# Designing a Nanobody against a Nudix Hydrolase Domain

The target is a Nudix hydrolase domain-containing protein, from a family of enzymes that typically cleave nucleoside diphosphates linked to other groups. The sequence used here may be one domain of a longer protein.

Target sequence: MSTAERPHSVSVAGVIVDDAGRALLIQRRDNGQWEPPGGVLEPAETIPDALQREVLEETGMKIALPATLTGVYKNMTGLIVSLVFRCEAVDGSPTTGEETYALRWATREEVTQLADEAYAVRVLDALDAASPPAVRAHDGVRLV

The binder is a nanobody, a single antibody domain that meets its target mainly through three loops, CDR1 to CDR3. Residues in both chains are numbered sequentially from the first one shown, not by an antibody scheme.

Starting design: EVQLVESGGGLVQAGGSLRLSCVASGISISDETLAWYRQPPGNERDWVATIRPRSTTYADSVKGRFTVSRDNAKNTLYLQMNSLEPEDTATYYCWDQRRKIWGQGTLVTVSS

Backbone model:
């Protein structure tokens, strides 16, 4: 890393929505946080490839592509821009990945109870099929 | 300036109990997401427990034995540790998720 200003990290996340209008959330082992499956966009990946990889690795599910972008979220303290997509599963049964404690199909109310506002809102935007996509900023806990 | 100061660590025998405190200054802890982490000797920091405005979560290794809580009037986060085991020996740290601030830590030693 040079002495120049640090670049933003980009992440992708997929909110898989079931027929009952629930979202598939994962619980991270390293901090207990409930969030949609996702992770860092690697330099050699396209956005759709990263989305499919992260969802498959964390949940065992394959998703239909193209998925619909429902929001973009900037973490003002972490220098992270997250791209969040509403997804439909085409194959697989939910199974935990190596870095995941648990999976849950969460209702809208459960999402707001399980996750901080900053992470809950992106799931709610996806459940609402937000169009045009939401553009939001947060501090890791709350919207700003 | 925001500060977190842990206390309550000490030497305790296996099977015993201990309550840790984390006093916050410069912020109100109401409606904040705060956590306890621990660093066993010679190892990385491990997540222990998190308290959010409407939920608490625990690492599998401490579920049923540890309880996180907060007292808004005293601006203090607590970790009640019961049924302590030698593998619980670590320096325990308080963490403010929003501000990414650590306390200085308090040492817990569990003897067999």
């Amino acid at each position: 890393m040079s002495t120049a200003e640090r670049p933003h990290s980009v992440s992708v996340a997929g909110v898989i929505v079931d027929d009952a209008g629930r979202a598939l959330l994962i619980q991270r082992r390293d901090n207990g946080q409930w969030e949609p499956p996702g992770g860092v966009l690697e330099p050699a990946e396209t956005i759709p490839d990263a989305l499919q990889r992260e969802v498959l690795e964390e949940t065992g599910m394959k998703i239909a592509l193209p998925a619909t972008l429902t929001g973009v979220y900037k973490n003002m303290t972490g220098l992270i821009v997250s791209l969040v997509f509403r997804c439909e599963a085409v194959d697989g049964s939910p199974t935990t990945g190596e870095e995941t404690y648990a999976l849950r199909w969460a209702t809208r109310e459960e999402v707001t109870q399980l996750a901080d506002e900053a992470y809950a809102v992106r799931v709610l935007d996806a459940l609402d099929a937000a169009s045009p996509p939401a553009v939001r900023a947060h501090d890791g806990v709350r919207l700003v | 300036e925001v500060q977190l100061v842990e206390s309550g660590g000490g030497l305790v025998q296996a099977g015993g109990s201990l309550r840790l405190s984390c006093v916050a200054s410069g912020i109100s802890i109401s409606d904040e997401t705060l956590a306890w982490y621990r660093q066993p000797p010679g190892n990385e920091r491990d997540w222990v427990a998190t308290i959010r405005p409407r939920s608490t979560t625990y690492a599998d290794s401490v579920k049923g034995r540890f309880t996180v809580s907060r007292d808004n009037a005293k601006n203090t986060l607590y970790l009640q540790m019961n049924s302590l085991e030698p593998e619980d020996t670590a320096t325990y740290y308080c963490w403010d998720q929003r501000r990414k601030i650590w306390g200085q830590g308090t040492l817990v030693t569990v003897s067999s």

Every structure and every verdict on binding below is computed; none has been measured in a laboratory.

## The site and the starting design

The site combines strand residues such as Q33 and Y101, a helix end at T112 and Q113, and loops carrying two acidic residues, D116 and D139. In the modelled complex, binder R52 (CDR2) forms a salt bridge with target D116, and binder R98 (CDR3) forms one with target D139. Binder T33 (CDR1) hydrogen-bonds to D116, as does binder Q97 (CDR3), which also reaches Q33 and the backbone of G140. Framework residue W47 lies against target residues 30 to 32 and Y101, while R54 and S55 in CDR2 meet the helix end.

Each design below changes one residue of the template, the best design so far. An edit is kept only if the prediction improves.

## T50N

T50N, in CDR2, is predicted to be neutral, so the template stays as it is. The original threonine makes only slight contact with target N31. The asparagine hydrogen-bonds to that residue's backbone, and nearby binder A59 now touches Y101. These extra contacts bring no predicted gain, and the model doesn't show why.

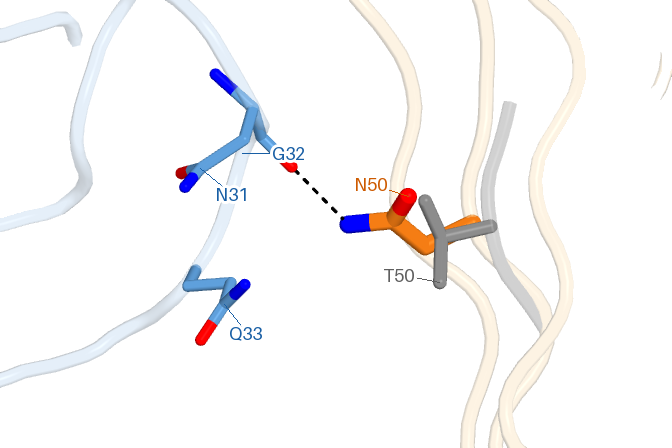
Close-up of T50N, with the old side chain in gray, the new one in orange, and target residues N31, G32 and Q33 in blue. The close-ups each come from a single predicted structure, whose polar contacts are dashed; the text counts only contacts that most of the models share.

## T57D

T57D, near the end of CDR2, is predicted to be beneficial and becomes part of the template. T57 only grazes target Q27, G32 and W34. D57 hydrogen-bonds to both Q27 and W34, so a likely reason for the gain is that a polar contact replaces a loose one.

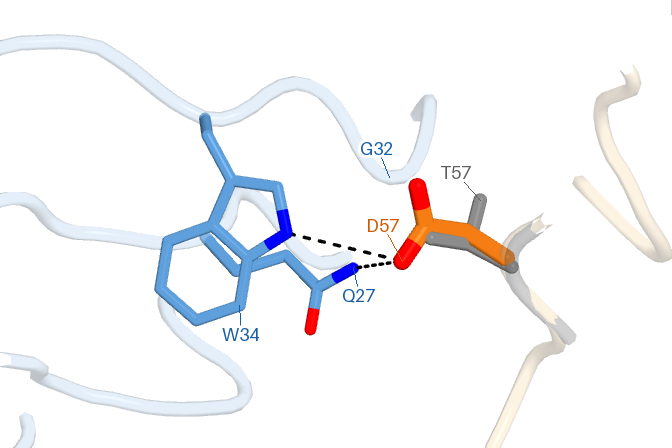
Close-up of T57D beside target residues Q27, G32 and W34.

## R52Q

R52Q, in the middle of CDR2, is far less likely to bind, by the model, and is dropped. In the template, R52 lies against target D116 and forms a salt bridge with it. Glutamine is polar but uncharged, so it cannot keep that salt bridge, which probably explains much of the loss. The model finds no reliable placement for this design, so its new contacts can't be read.

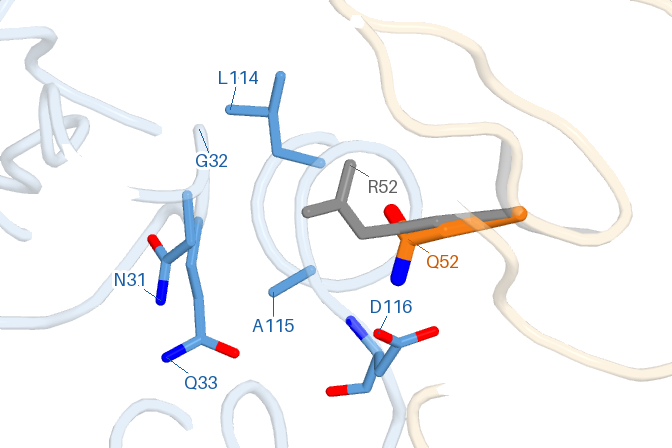
Close-up of R52Q, with the variant laid onto the template's pose, near target residues N31, G32, Q33, L114, A115 and D116.

## D57N

D57N, which returns to the position changed by T57D, is predicted to be deleterious, and the template keeps its aspartate. D57 hydrogen-bonds to target Q27 and W34; N57 merely brushes them and G32. Asparagine is close to aspartate in size but has no charge, and the loss of both hydrogen bonds plausibly accounts for the drop.

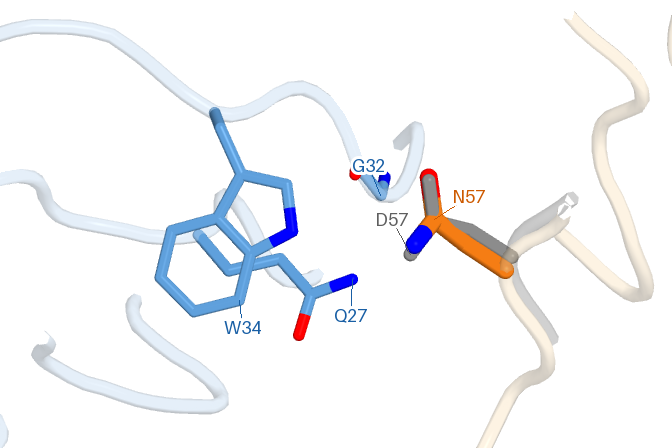
Close-up of D57N beside target residues Q27, G32 and W34.

## R98Y

R98Y, in CDR3, is predicted to be strongly deleterious, and the template is unchanged. R98 forms a salt bridge with target D139 and also touches V141. Tyrosine offers an aromatic ring but no positive charge to pair with D139, a likely cause of the loss. No dependable pose emerges for the variant, so what Y98 would touch is unknown.

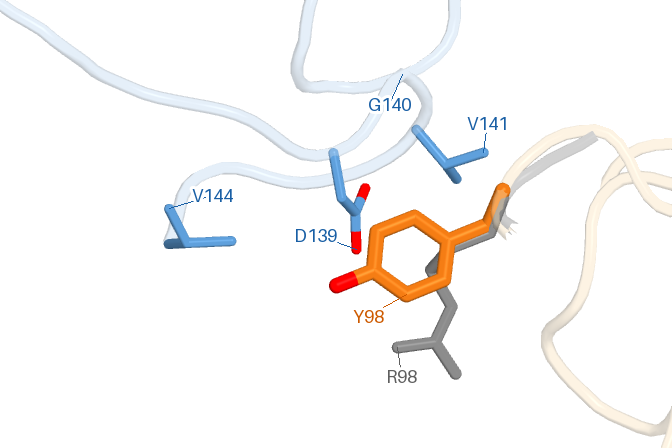
Close-up of R98Y, with the variant laid onto the template's pose, near target residues D139, G140, V141 and V144.

## R98N

R98N tries a smaller polar residue at the same CDR3 position, and it too is much less likely to bind, by the model. The template keeps R98 and its salt bridge with target D139. Asparagine, like tyrosine, lacks the positive charge, so the same inference covers both edits. Here again, the predicted placement is too uncertain to interpret.

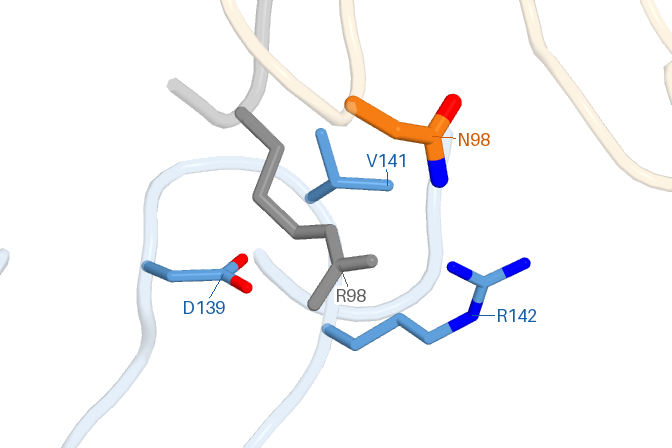
Close-up of R98N near target residues D139, V141 and R142.

## T33Y

T33Y, in CDR1, is predicted to be strongly deleterious and is not carried forward. T33 is a small residue that hydrogen-bonds to target D116 and rests against it. Tyrosine also has a hydroxyl group but is far bulkier, so lack of room is a possible reason. The model gives no trustworthy pose that could confirm it.

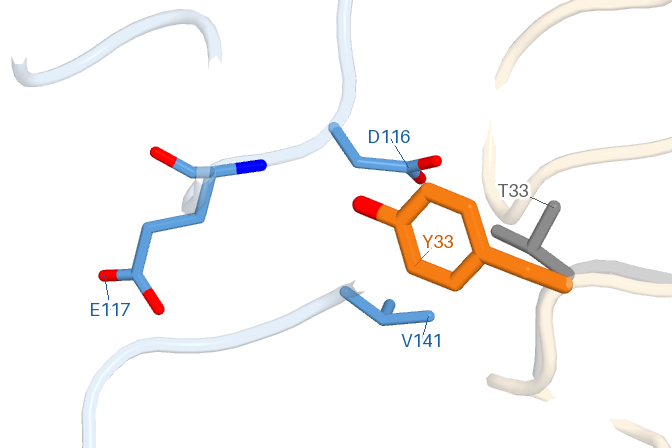
Close-up of T33Y, with the variant laid onto the template's pose, near target residues D116, E117 and V141.

## T33L

T33L, at the same position in CDR1, is again far less likely to bind, by the model, so threonine stays. Leucine is larger than threonine and cannot make a side-chain hydrogen bond to target D116. Either difference could contribute, and with no clear pose for the variant, the two can't be separated.

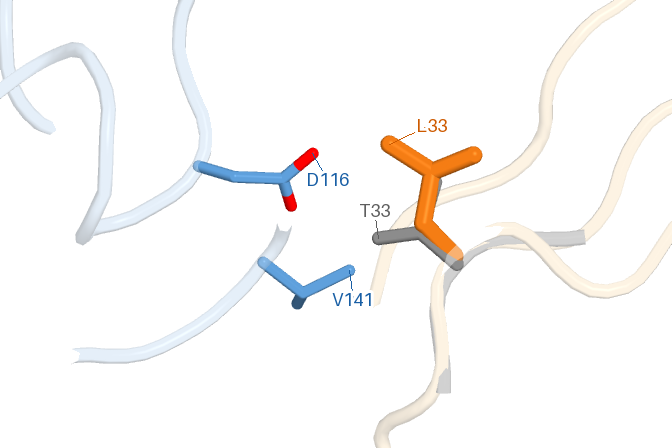
Close-up of T33L, with the variant laid onto the template's pose, near target residues D116 and V141.

## D57Q

D57Q, in CDR2, is predicted to be neutral, and the template keeps D57. The aspartate's hydrogen bonds to target Q27 and W34 disappear, but Q57 makes one to the backbone of L114 instead. The new polar contact may compensate for the old ones, which would suggest that a negative charge is not strictly required here.

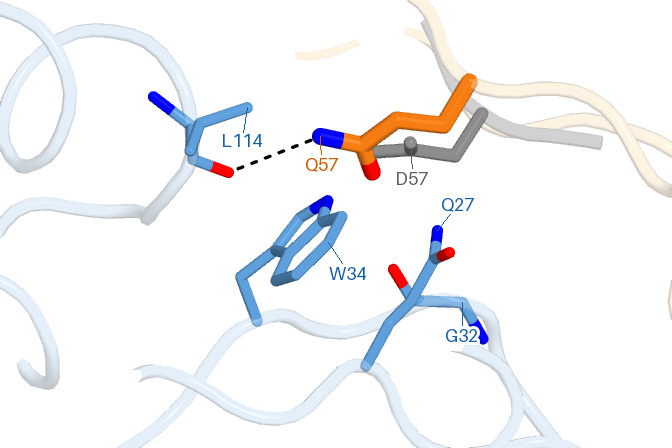
Close-up of D57Q near target residues Q27, G32, W34 and L114.

## A59W

A59W, just after D57 in CDR2, is predicted to be neutral and is not adopted. A59 touches target Y101. The much larger tryptophan touches both Y101 and R29, but binder W47 loses its own contact with Y101. Contact gained in one place and lost in another may roughly cancel.

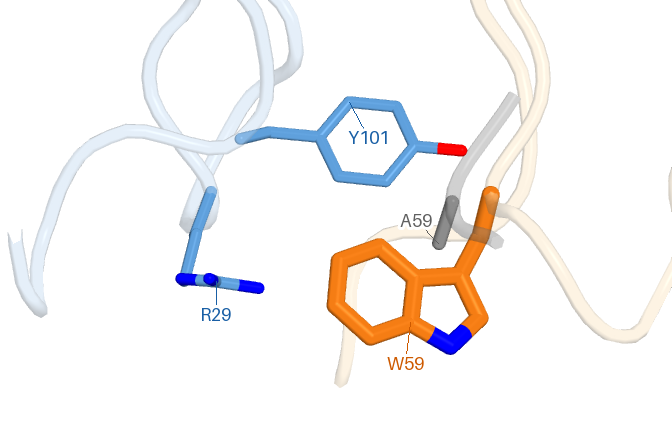
Close-up of A59W beside target residues R29 and Y101.

## R52S

R52S, in CDR2, is predicted to be strongly deleterious, and the template retains arginine. Serine is short and uncharged, so it cannot replace the salt bridge between R52 and target D116. That fits the earlier result with glutamine at this position. The variant's own position on the target remains unclear.

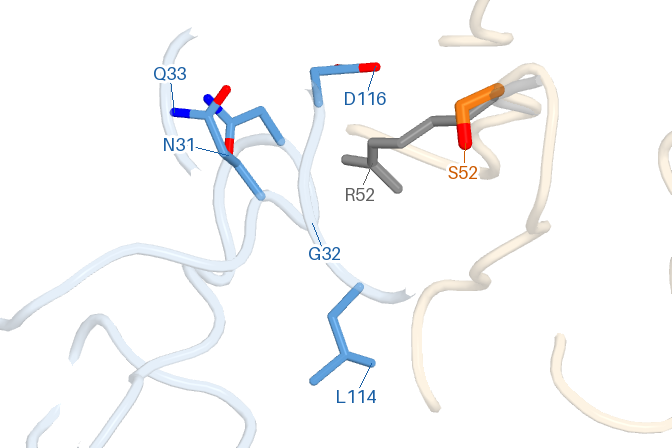
Close-up of R52S, with the variant laid onto the template's pose, near target residues N31, G32, Q33, L114 and D116.

## A59V

A59V, a modest increase in size in CDR2, is predicted to be neutral, leaving the template as it was. Both alanine and valine rest against target Y101. With the same neighbor and the same nonpolar character, little change is a reasonable result.

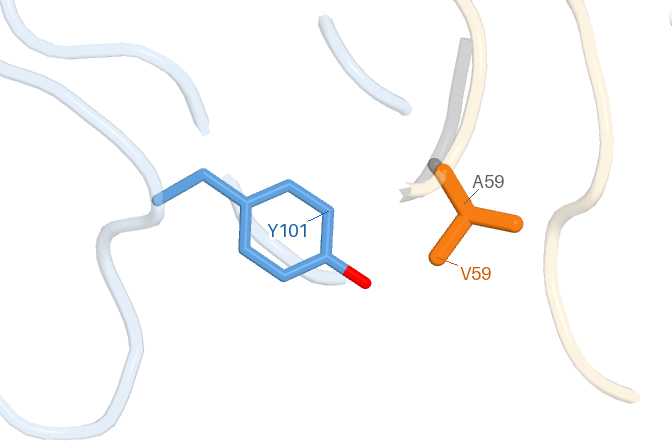
Close-up of A59V beside target residue Y101.

## T33K

T33K, in CDR1, is much less likely to bind, by the model, and is rejected. It puts a positive charge where T33 meets the acidic D116, a pairing that might look attractive on paper. Lysine is also much larger than threonine, however, and excess size is one explanation that fits all three replacements tried here. The model offers no firm pose to test the idea.

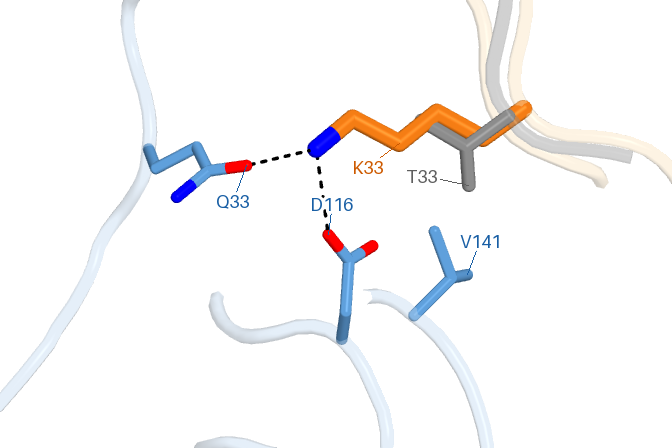
Close-up of T33K near target residues Q33, D116 and V141.

## S55N

S55N, in CDR2, is predicted to be beneficial and joins T57D in the template. S55 hydrogen-bonds to the backbone of target Q113, while N55 hydrogen-bonds to the backbone of the next residue, L114. One such contact simply replaces another, so the contacts alone don't explain the gain.

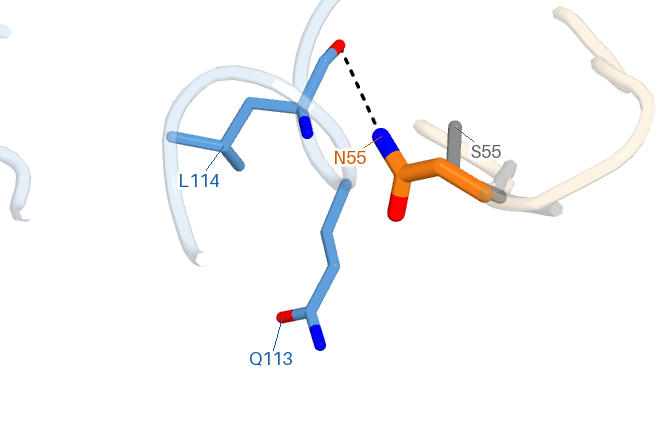
Close-up of S55N beside target residues Q113 and L114.

## R52Q on the updated template

R52Q is tested again now that the template contains N55, and it is once more predicted to be strongly deleterious. In this template, R52 hydrogen-bonds to the backbone of target G32 as well as forming its salt bridge with D116. With glutamine, the whole binder is modelled in a different pose, where Q52 lies against E117. Loss of the charge pairing with D116 remains the likeliest reason.

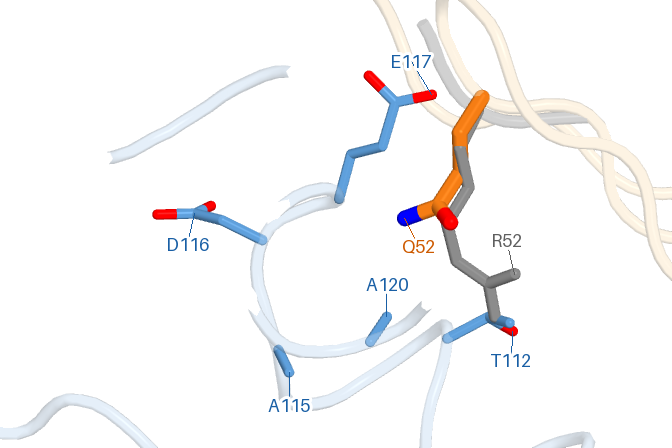
Close-up of R52Q, with the old binder laid onto the new pose, near target residues T112, A115, D116, E117 and A120.

## A59L

A59L, in CDR2, is predicted to be neutral, so the template keeps alanine. Leucine, like alanine, touches target Y101. As with valine, a larger nonpolar side chain beside the same residue brings no predicted advantage.

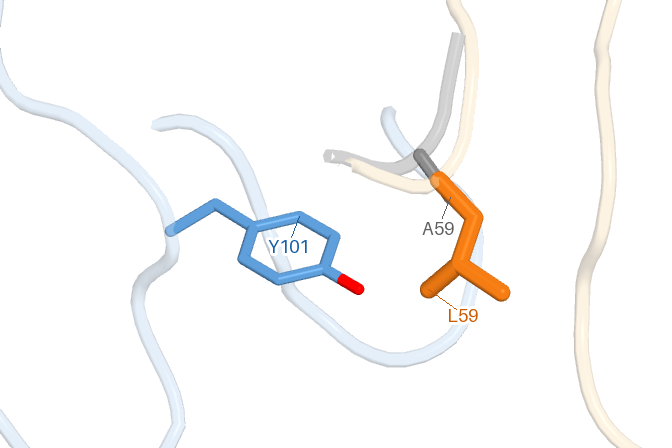
Close-up of A59L beside target residue Y101.

## R52V

R52V, in CDR2, is far less likely to bind, by the model, and arginine stays. Valine is nonpolar, so it can supply neither the salt bridge to target D116 nor the side-chain hydrogen bond to the backbone of G32. The prediction gives no settled pose for the variant, but the result matches the other uncharged replacements.

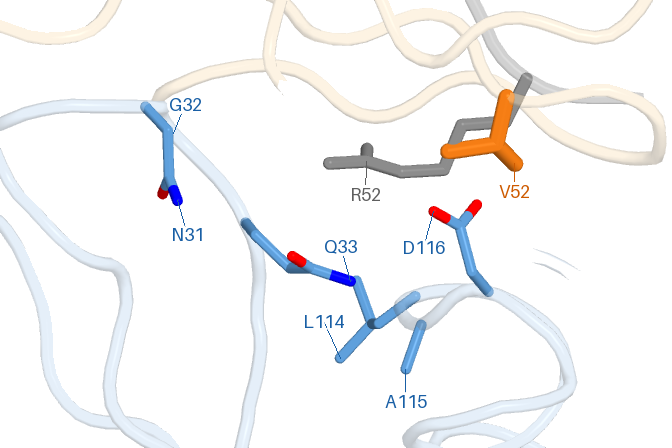
Close-up of R52V near target residues N31, G32, Q33, L114, A115 and D116.

## K100R

K100R, in CDR3, is predicted to be beneficial and enters the template. K100 has only faint contact with target T77 and G78, whereas R100 rests firmly against both. Nearby, the backbone of binder R98 gains a hydrogen bond to T77, while binder E32 loses a salt bridge with target R142. Arginine is larger than lysine and keeps the positive charge, so fuller contact with this loop may outweigh the lost pairing.

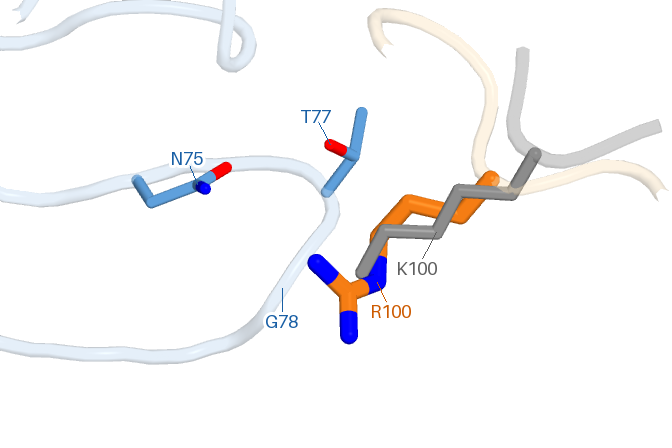
Close-up of K100R near target residues N75, T77 and G78.

## The best design

The best design overall carries T57D + S55N + K100R, and it is predicted to be a far better binder than the starting design. Confidence in its modelled interface is moderate.

Final design: EVQLVESGGGLVQAGGSLRLSCVASGISISDETLAWYRQPPGNERDWVATIRPRNTDYADSVKGRFTVSRDNAKNTLYLQMNSLEPEDTATYYCWDQRRRIWGQGTLVTVSS

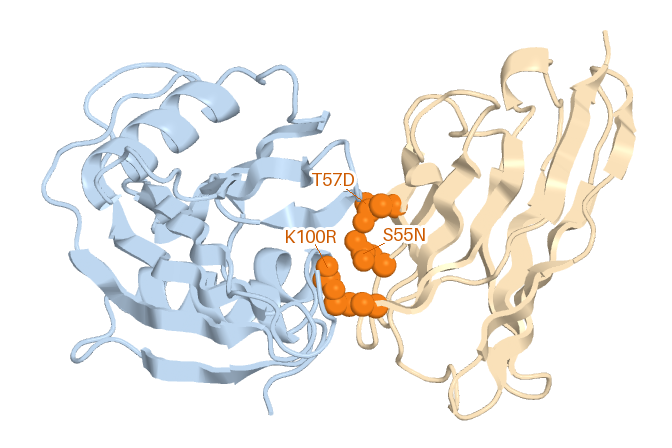
The whole final complex, with the target in pale blue, the binder in pale orange, and the side chains that differ from the start as orange spheres.

## What this target wants from a binder

The predictions favor a positive charge opposite each of two acidic target residues. Arginine at binder position 52 faces D116, and glutamine, serine and valine all fail there. Arginine at position 98 faces D139, and tyrosine and asparagine fail there. Lysine was not tried at either position, so the need for arginine in particular is untested.

Position 33, also beside D116, favors the small, polar threonine. Tyrosine, leucine and lysine are all predicted to be strongly deleterious, so bulk is best avoided, even when it brings a hydroxyl group or a positive charge.

Position 57 favors a side chain that can hydrogen-bond to the target. Aspartate does so through Q27 and W34, and glutamine does about as well through L114. Threonine and asparagine, which make no such bond in the models, do worse.

Asparagine is favored over serine at position 55, for reasons the contacts leave open. At position 100, arginine is favored over lysine, probably through fuller contact with T77 and G78. Positions 50 and 59 appear tolerant: asparagine at 50 and larger nonpolar residues at 59 add contacts or bulk without predicted benefit. Extra contact is therefore a poor guide by itself. The predictions favor securing the charged and hydrogen-bonding positions first, then improving the edges.